A binder at this site must grip a largely helical surface where acidic and basic side chains lie among hydrophobic ones, replacing the water it strips from polar groups with suitable partners. The target is a putative DNA-binding ribbon-helix-helix protein, and the binder is a nanobody. All structures and effects described here are computed, without experimental confirmation.

Target: MCKLFINTDPDLWVSKTHSLRIDGMVTSVRMENAFWHVLAEIAQRDDMNLPQLLTRLYHESIDAGHDLGNFTSFLRVCALRYLQLQLTGDVPTDTRVPIASLDADRILSGQDSQPTPTAPANKSTH

Starting nanobody: QVQLQESGGGLVQAGGSLRLSCAASGSISSILRMGWYRQAPGKEREFVATINFLGIPNYADSVKGRFTISRDNAKNTVYLQMNSLKPEDTAVYYCAVTMIYSSSRYGNADYWGQGTQVTVSS

In silico complex, binder last:
């Protein structure tokens, strides 16, 4: 068991800080590189960089009425949730498929929704 | 900065196999994913395969089931095993990396190798 976890790339455990400016306020997020890598993949699937994704998630959390007292914890859960949805097949592992193109309401209500909208069909029109 | 060195290209008969290698050096801790693109004469460069930092692969439809991408983290090297090669696979194959802090948009890469020629004869 220990080899599966201990032999992980140690750089993934190094923490890095990203700072955001939202409405003139500076907010800093310190998080492990493993989570930054997941969030970067999420952002790039929808043509965003990390600052753009973090700003969007910050505003969406406020609009949903969430308490932002632990925004870092929220981001870690987002990263974990993304991986969970890939494991269930609800989010395709094909990173060329934007997350915004997925039917979030169907994924959240169905739990056994189709694995991917781009699967065996074709590459034709998209 | 990341430097990429491809190898393993060559001439092969249809139905044959080749294995491409790409070794990365430099600022490798910030690599989000590594992959392969190809460009045939007179065509635009097209996506072939990527593998992210978790080892999750992704393939173009035209190569699924025939090509396998893998990564050796100890050597910071990515491999493309190409089986059941067809003449339409003939192209220059480029290793590419995308960085975590990149301004690159989806589907692009930040660093490119020099390319290695793969020729599949009928």

Numbering is sequential along each chain, not by an antibody scheme. Each candidate mutates the template, the best nanobody so far, which changes only on improvement. Mutated residues are always the binder's, and the partners they touch are the target's.

The first candidate combines Ser30 to Asp in CDR1 with Tyr101 to Leu and Tyr106 to Arg in CDR3. Ser30 grazes target His37, Tyr101 grazes Lys16, and Tyr106 rests on Arg96. Predicted binding is level with the template. Asp30 and Arg106 form salt bridges with target Lys16 and Asp47, and Leu101 meets His18 and Leu50, yet these contacts bring no net gain.

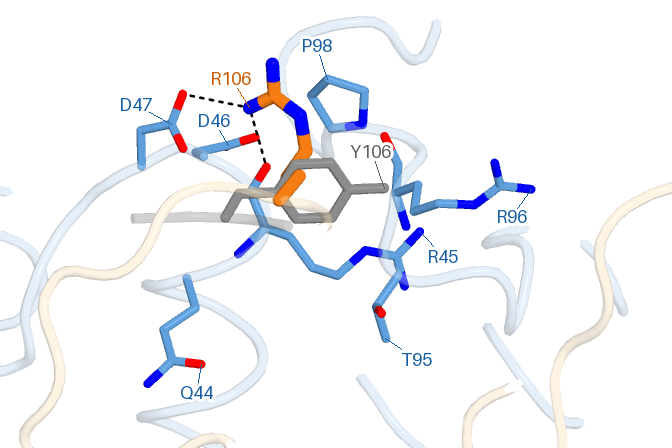
Tyr106 to Arg near target Arg45, Asp47 and Arg96, with the old side chain gray, the new one orange and target residues blue. The close-ups each come from a single predicted structure, whose polar contacts are dashed; some don't hold up in repeat predictions, and the text doesn't count them.

Ser30 to Asp and Tyr106 to Arg now accompany Asn108 to Glu, at a CDR3 position without lasting contact. Engagement is expected to be enhanced, and this becomes the template. Asp30 again pairs with target Lys16, Arg106 hydrogen-bonds to the Arg45 backbone, and Glu108 stays free. Charge complementarity may help, but no mutation is isolated.

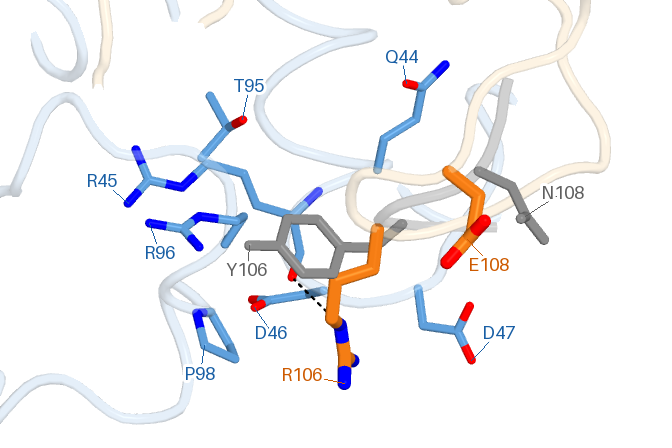
Tyr106 to Arg and Asn108 to Glu, with target Arg45, Asp47 and Arg96.

Within CDR3, Tyr101 to Leu joins Ser104 to Ala and Arg105 to Lys. Tyr101 now lies against target His18, Ser104 is unengaged, and Arg105 forms a salt bridge with Asp47. This candidate is predicted to bind about as well as the template. Leu101 adds Leu50 packing while Lys105 loses the bridge, perhaps an even trade.

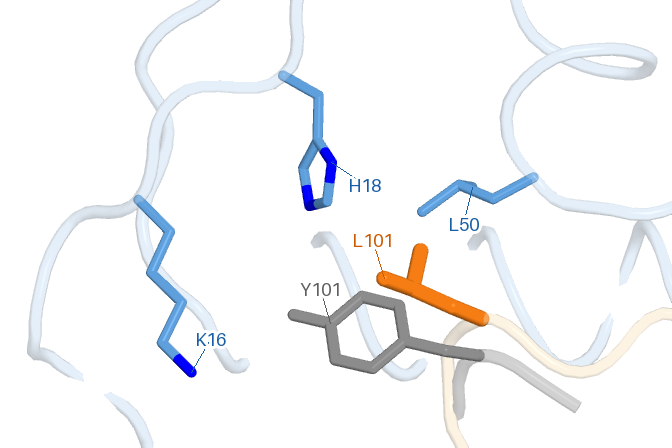
Tyr101 to Leu beside target Lys16, His18 and Leu50.

Ser29 to Gly, Asp30 to Asn and Phe53 to Asn alter CDR1 and CDR2. Ser29 makes a backbone hydrogen bond with target His37, Asp30 pairs with Lys16, and Phe53 covers His37 and Val38. The candidate looks like a much weaker binder in the prediction. The backbone bond and salt bridge vanish, and Asn53 bonds to His37 but leaves Val38. Any of these losses could contribute.

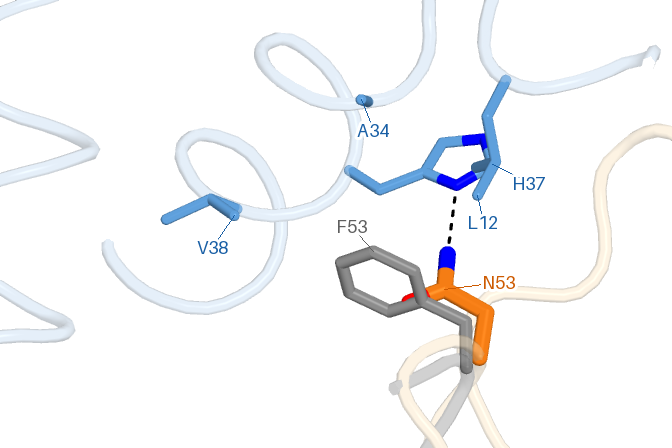
Phe53 to Asn beside target Leu12, His37 and Val38.

Arg105 to Lys, tested alone, replaces a salt-bridge partner of target Asp47. Predicted binding is unchanged. Lys105 only brushes Asp47, but binder Arg106 gains contact there and may compensate.

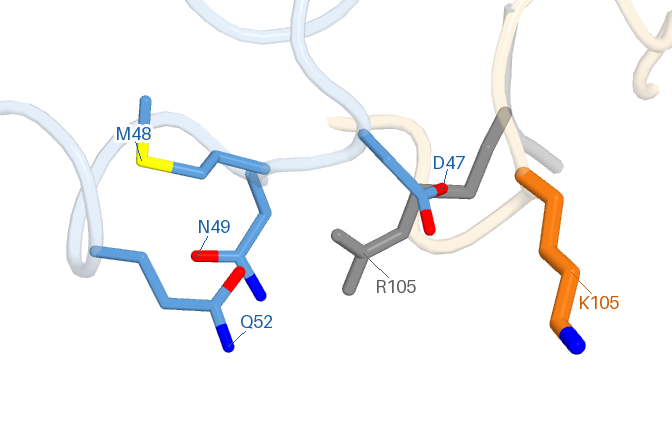
Arg105 to Lys near target Asp47 and Asn49.

In CDR2, Phe53 to Tyr accompanies Asn58 to Leu. Phe53 covers target His37 and Val38, while Asn58 hydrogen-bonds to Thr93 and Asp94. Modelled engagement is preserved. Tyr53 retains the ring contacts and reaches Glu41, and Leu58 lies against Asp94 and Arg96, so packing may offset the lost hydrogen bonds.

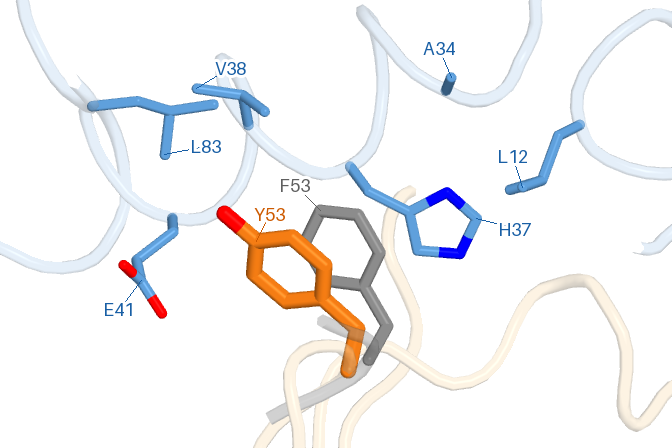
Phe53 to Tyr beside target His37, Val38 and Glu41.

Asp30 to Ser comes with Asn52 to Tyr and Leu54 to Tyr in CDR2. The old residues pair with target Lys16, hydrogen-bond to Glu41 and touch Leu83, respectively. This candidate is predicted to bind worse than the template. Ser30 bonds to Asp11, Tyr52 meets Glu41, Gln44 and Thr95, and Tyr54 occupies Ala34, His37 and Val38. The rings may crowd their neighbors, since binder Leu32 and Phe53 lose contacts on that helix.

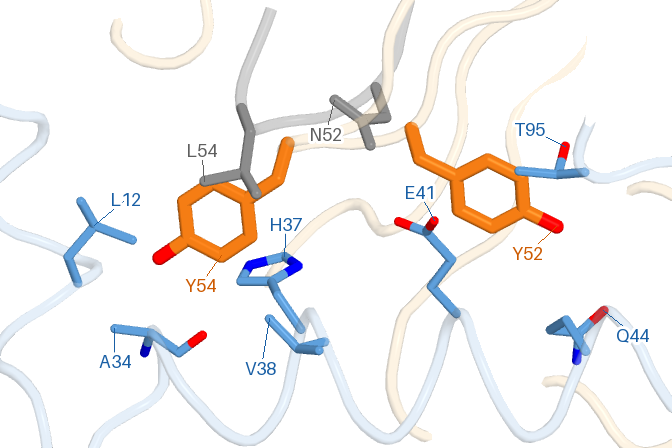
Leu54 to Tyr and Asn52 to Tyr near target Ala34, Val38 and Glu41.

Ser29 to Thr, Leu32 to Phe and Asn58 to Ser replace a backbone partner of target His37, a CDR1 side chain seated on His37, Ala40 and Glu41, and a partner of Thr93 and Asp94. The result looks like a far poorer predicted binder. No reliable binding arrangement emerges, so overcrowding by Phe32 is only a conjecture.

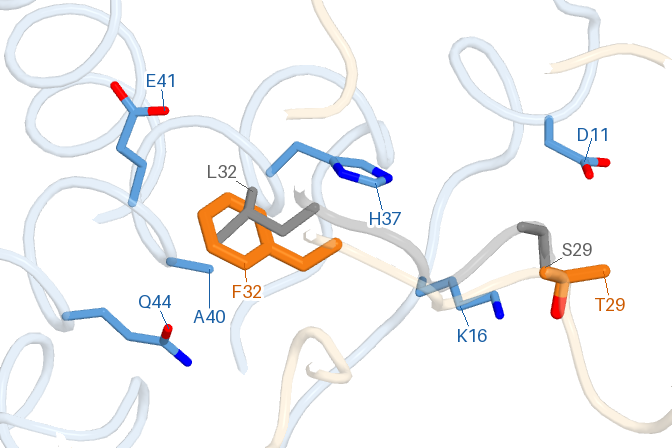
Leu32 to Phe and Ser29 to Thr, with target Asp11, His37, Ala40 and Glu41.

Ile100 to Val shortens a CDR3 residue touching target Trp36, His37 and Ala40, while Arg105 to Lys again replaces the Asp47 partner. Predicted binding rises, and both mutations enter the template. Val100 keeps His37 and Ala40, and Lys105 rests on Asp47. Because the lysine alone was neutral, valine is the likely contributor, perhaps by fitting more closely, though its contacts do not explain the gain.

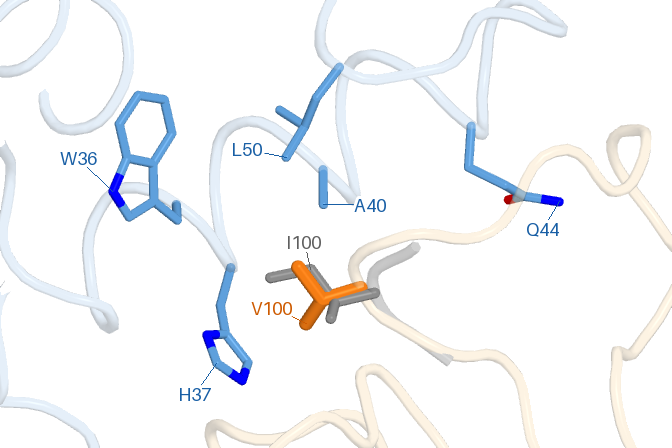
Ile100 to Val beside target Trp36, His37 and Ala40.

Arg33 to Glu, Ile56 to Trp and Ser102 to Asp involve all three loops. Arg33 hydrogen-bonds to target Gln44, Ile56 touches Thr93, and Ser102 skims Asn49. Engagement is expected to be severely impaired. The model finds no dependable placement. Negative charge near target Glu41 and Asp47, or the bulky indole, could be responsible.

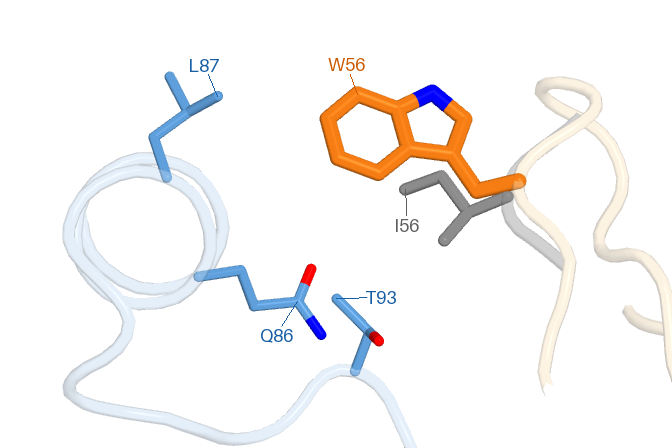
Ile56 to Trp, laid onto the earlier design's pose, near target Gln86, Leu87 and Thr93.

Ser103 to Thr adds a methyl group to a CDR3 residue with no persistent partner. The candidate is predicted to bind much like the template. Thr103 scarcely reaches target Asn49, suggesting that the methyl has little to bury.

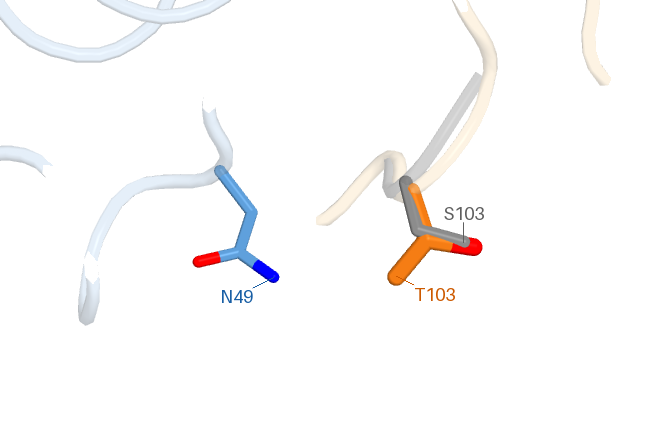
Ser103 to Thr near target Asn49.

Arg33 to Gln and Met34 to Thr in CDR1 join Thr98 to Val in CDR3. Arg33 bonds to target Gln44, Thr98 grazes it, and Met34 has no steady partner. This looks like a better binder in the prediction and becomes the template. Gln33 bonds to Thr95, Val98 packs against Gln44, and Thr34 remains uninvolved. Trading a polar contact at Gln44 for nonpolar cover may help, but the credit cannot be divided.

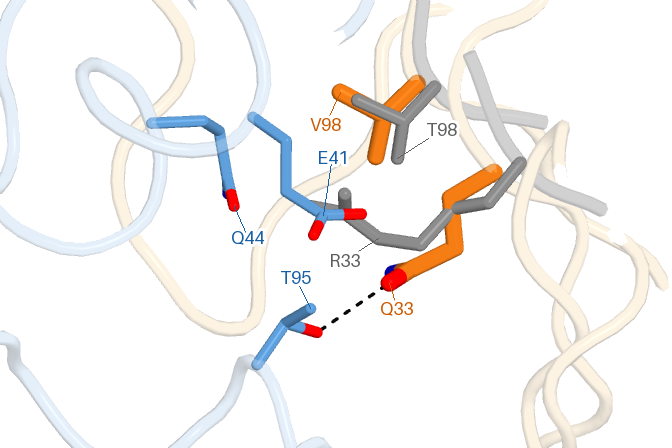
Arg33 to Gln and Thr98 to Val, with target Glu41, Gln44 and Thr95.

Ser29 to Thr returns with Asn52 to Ser and Phe53 to Ser. Ser29 contacts target Asp11 and His37, Asn52 bonds to Glu41, and Phe53 spans His37, Val38 and Glu41. Predicted binding falls. Thr29 preserves its contacts, whereas Ser52 hardly reaches Glu41 and Ser53 offers only a bond to His37. The shortened CDR2 side chains are the likelier cause.

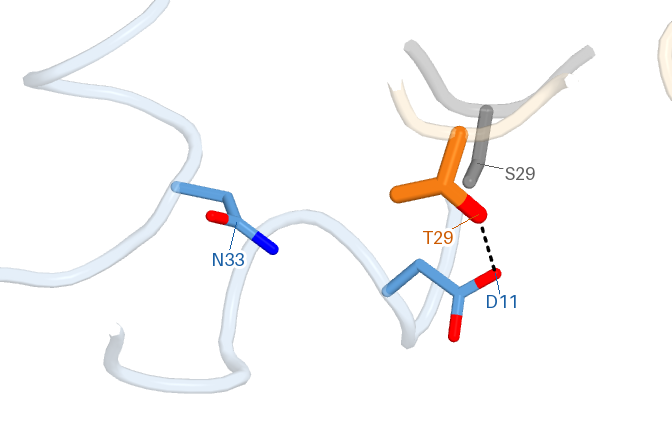
Ser29 to Thr near target Asp11 and Asn33.

Val100 to Tyr, Ser103 to Tyr and Lys105 to Tyr put three rings into CDR3. Val100 sits on target His37 and Ala40, Ser103 now bonds to Asn49, and Lys105 contacts Gln44 and Asp47. Engagement is expected to suffer greatly. Tyr100 adds His18, Trp36 and Leu50, but the other rings find little purchase and binder Arg106 loses its Asp47 salt bridge. The bulk may displace the loop.

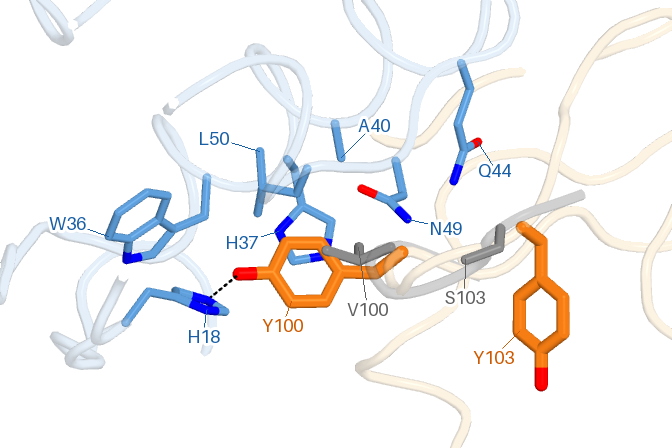
Val100 to Tyr and Ser103 to Tyr near target His18, Trp36, Ala40 and Asn49.

Leu32 to Ile moves the branch point of a side chain seated on target His37, Ala40 and Glu41. The candidate is predicted to bind better and is carried forward as the template. Ile32 keeps the same partners, while binder Val100 reaches Trp36 and binder Ser104 and Glu108 bond to Gln44. The altered shape may let CDR3 settle closer.

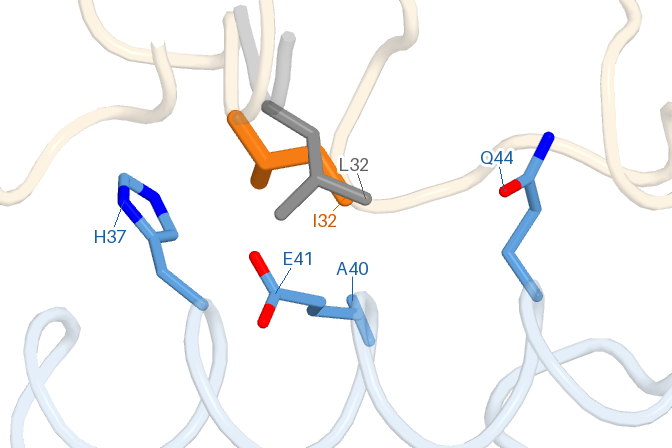
Leu32 to Ile against target His37, Ala40 and Glu41.

Ser29 to Leu, Tyr101 to His and Arg106 to Ile follow. Ser29 contacts target Asp11 and His37, Tyr101 rests on His18, and Arg106 bridges to Asp47 while touching Arg45, Arg96 and Pro98. The candidate looks like a much worse predicted binder. Leu29 retains its partners, but His101 disengages, Ile106 lacks the charge and reach of arginine, and several CDR3 bonds to Gln44 disappear. A loosened CDR3 is the likely explanation.

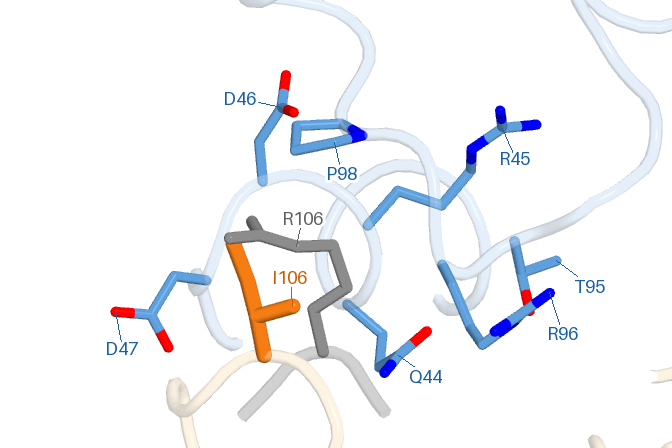
Arg106 to Ile near target Arg45, Asp47, Arg96 and Pro98.

Phe53 to Thr is paired with Gly107 to Trp in CDR3. Phe53 covers target Leu12, His37 and Val38, while Gly107 skims Gln44. Predicted binding declines. Thr53 bonds to His37 but leaves both hydrophobic partners, and Trp107 finds none. Lost packing fits the earlier small residues at position 53, although losing glycine's flexibility may also matter.

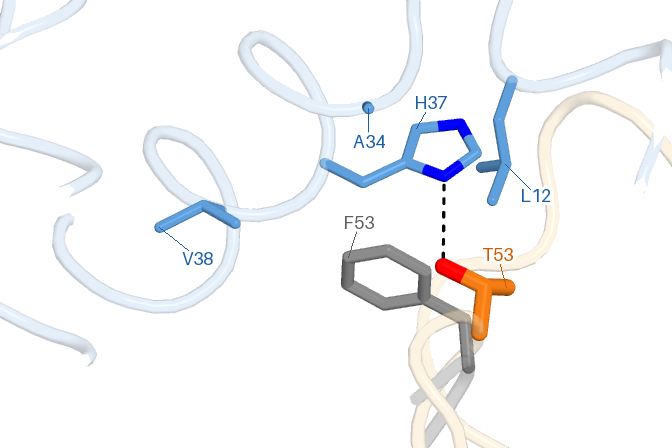
Phe53 to Thr beside target Leu12, His37 and Val38.

Ile56 to Met and Ser103 to Gly replace residues that touch target Thr93 and bond to Asn49, respectively. Engagement is expected to be maintained. Met56 keeps Thr93 and Gly103 releases Asn49, suggesting that this hydrogen bond contributes little.

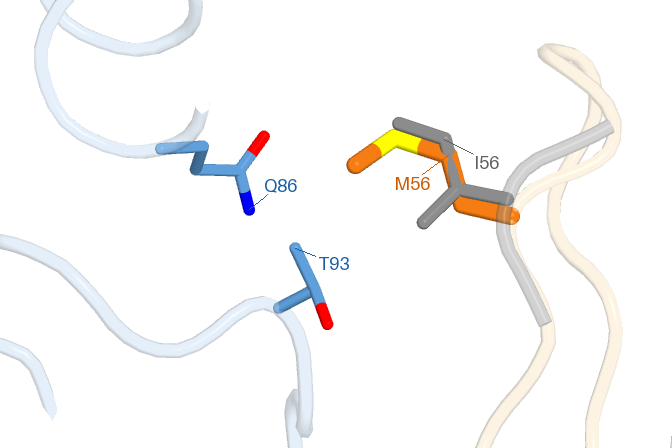
Ile56 to Met near target Gln86 and Thr93.

The best design is the template completed by Leu32 to Ile. It is predicted to bind far better than the starting nanobody, through a confidently modelled interface.

Final nanobody: QVQLQESGGGLVQAGGSLRLSCAASGSISDIIQTGWYRQAPGKEREFVATINFLGIPNYADSVKGRFTISRDNAKNTVYLQMNSLKPEDTAVYYCAVVMVYSSSKRGEADYWGQGTQVTVSS

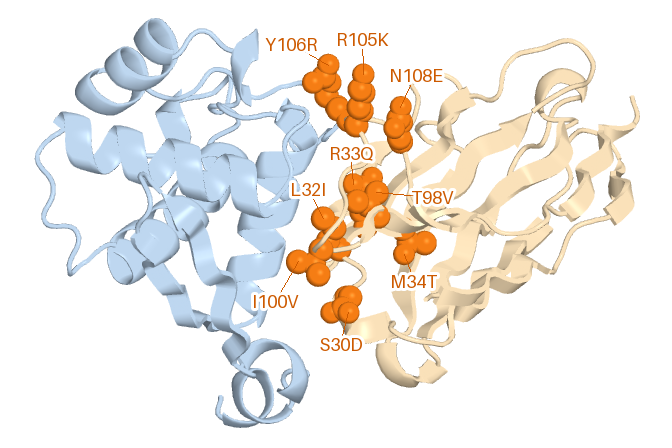
The whole final complex, with the target pale blue, the binder pale orange and side chains that differ from the start as orange spheres.

The predictions favor compact, branched hydrophobic side chains against target His37 and Ala40, supplied by binder Ile32 and Val100, and an aromatic ring at binder position 53 over His37 and Val38. Polar partners surround this core. Binder Asn52 bonds to target Glu41, Gln33 to Thr95, and Asn58 to the Thr93 loop, while CDR3 meets Gln44 with Val98 and hydrogen bonds. Arginine at binder position 106 suits target Asp47 and the nearby backbone. Binder Asp30 is retained, although its salt bridge is not a steady feature of the final model.

Binder positions 56, 103 and 105 appear to tolerate modest changes. The predictions disfavor combinations that put a small polar residue at position 53, remove Arg106, or introduce large rings into closely fitted loops, with the caution that each of these was tested only alongside other mutations.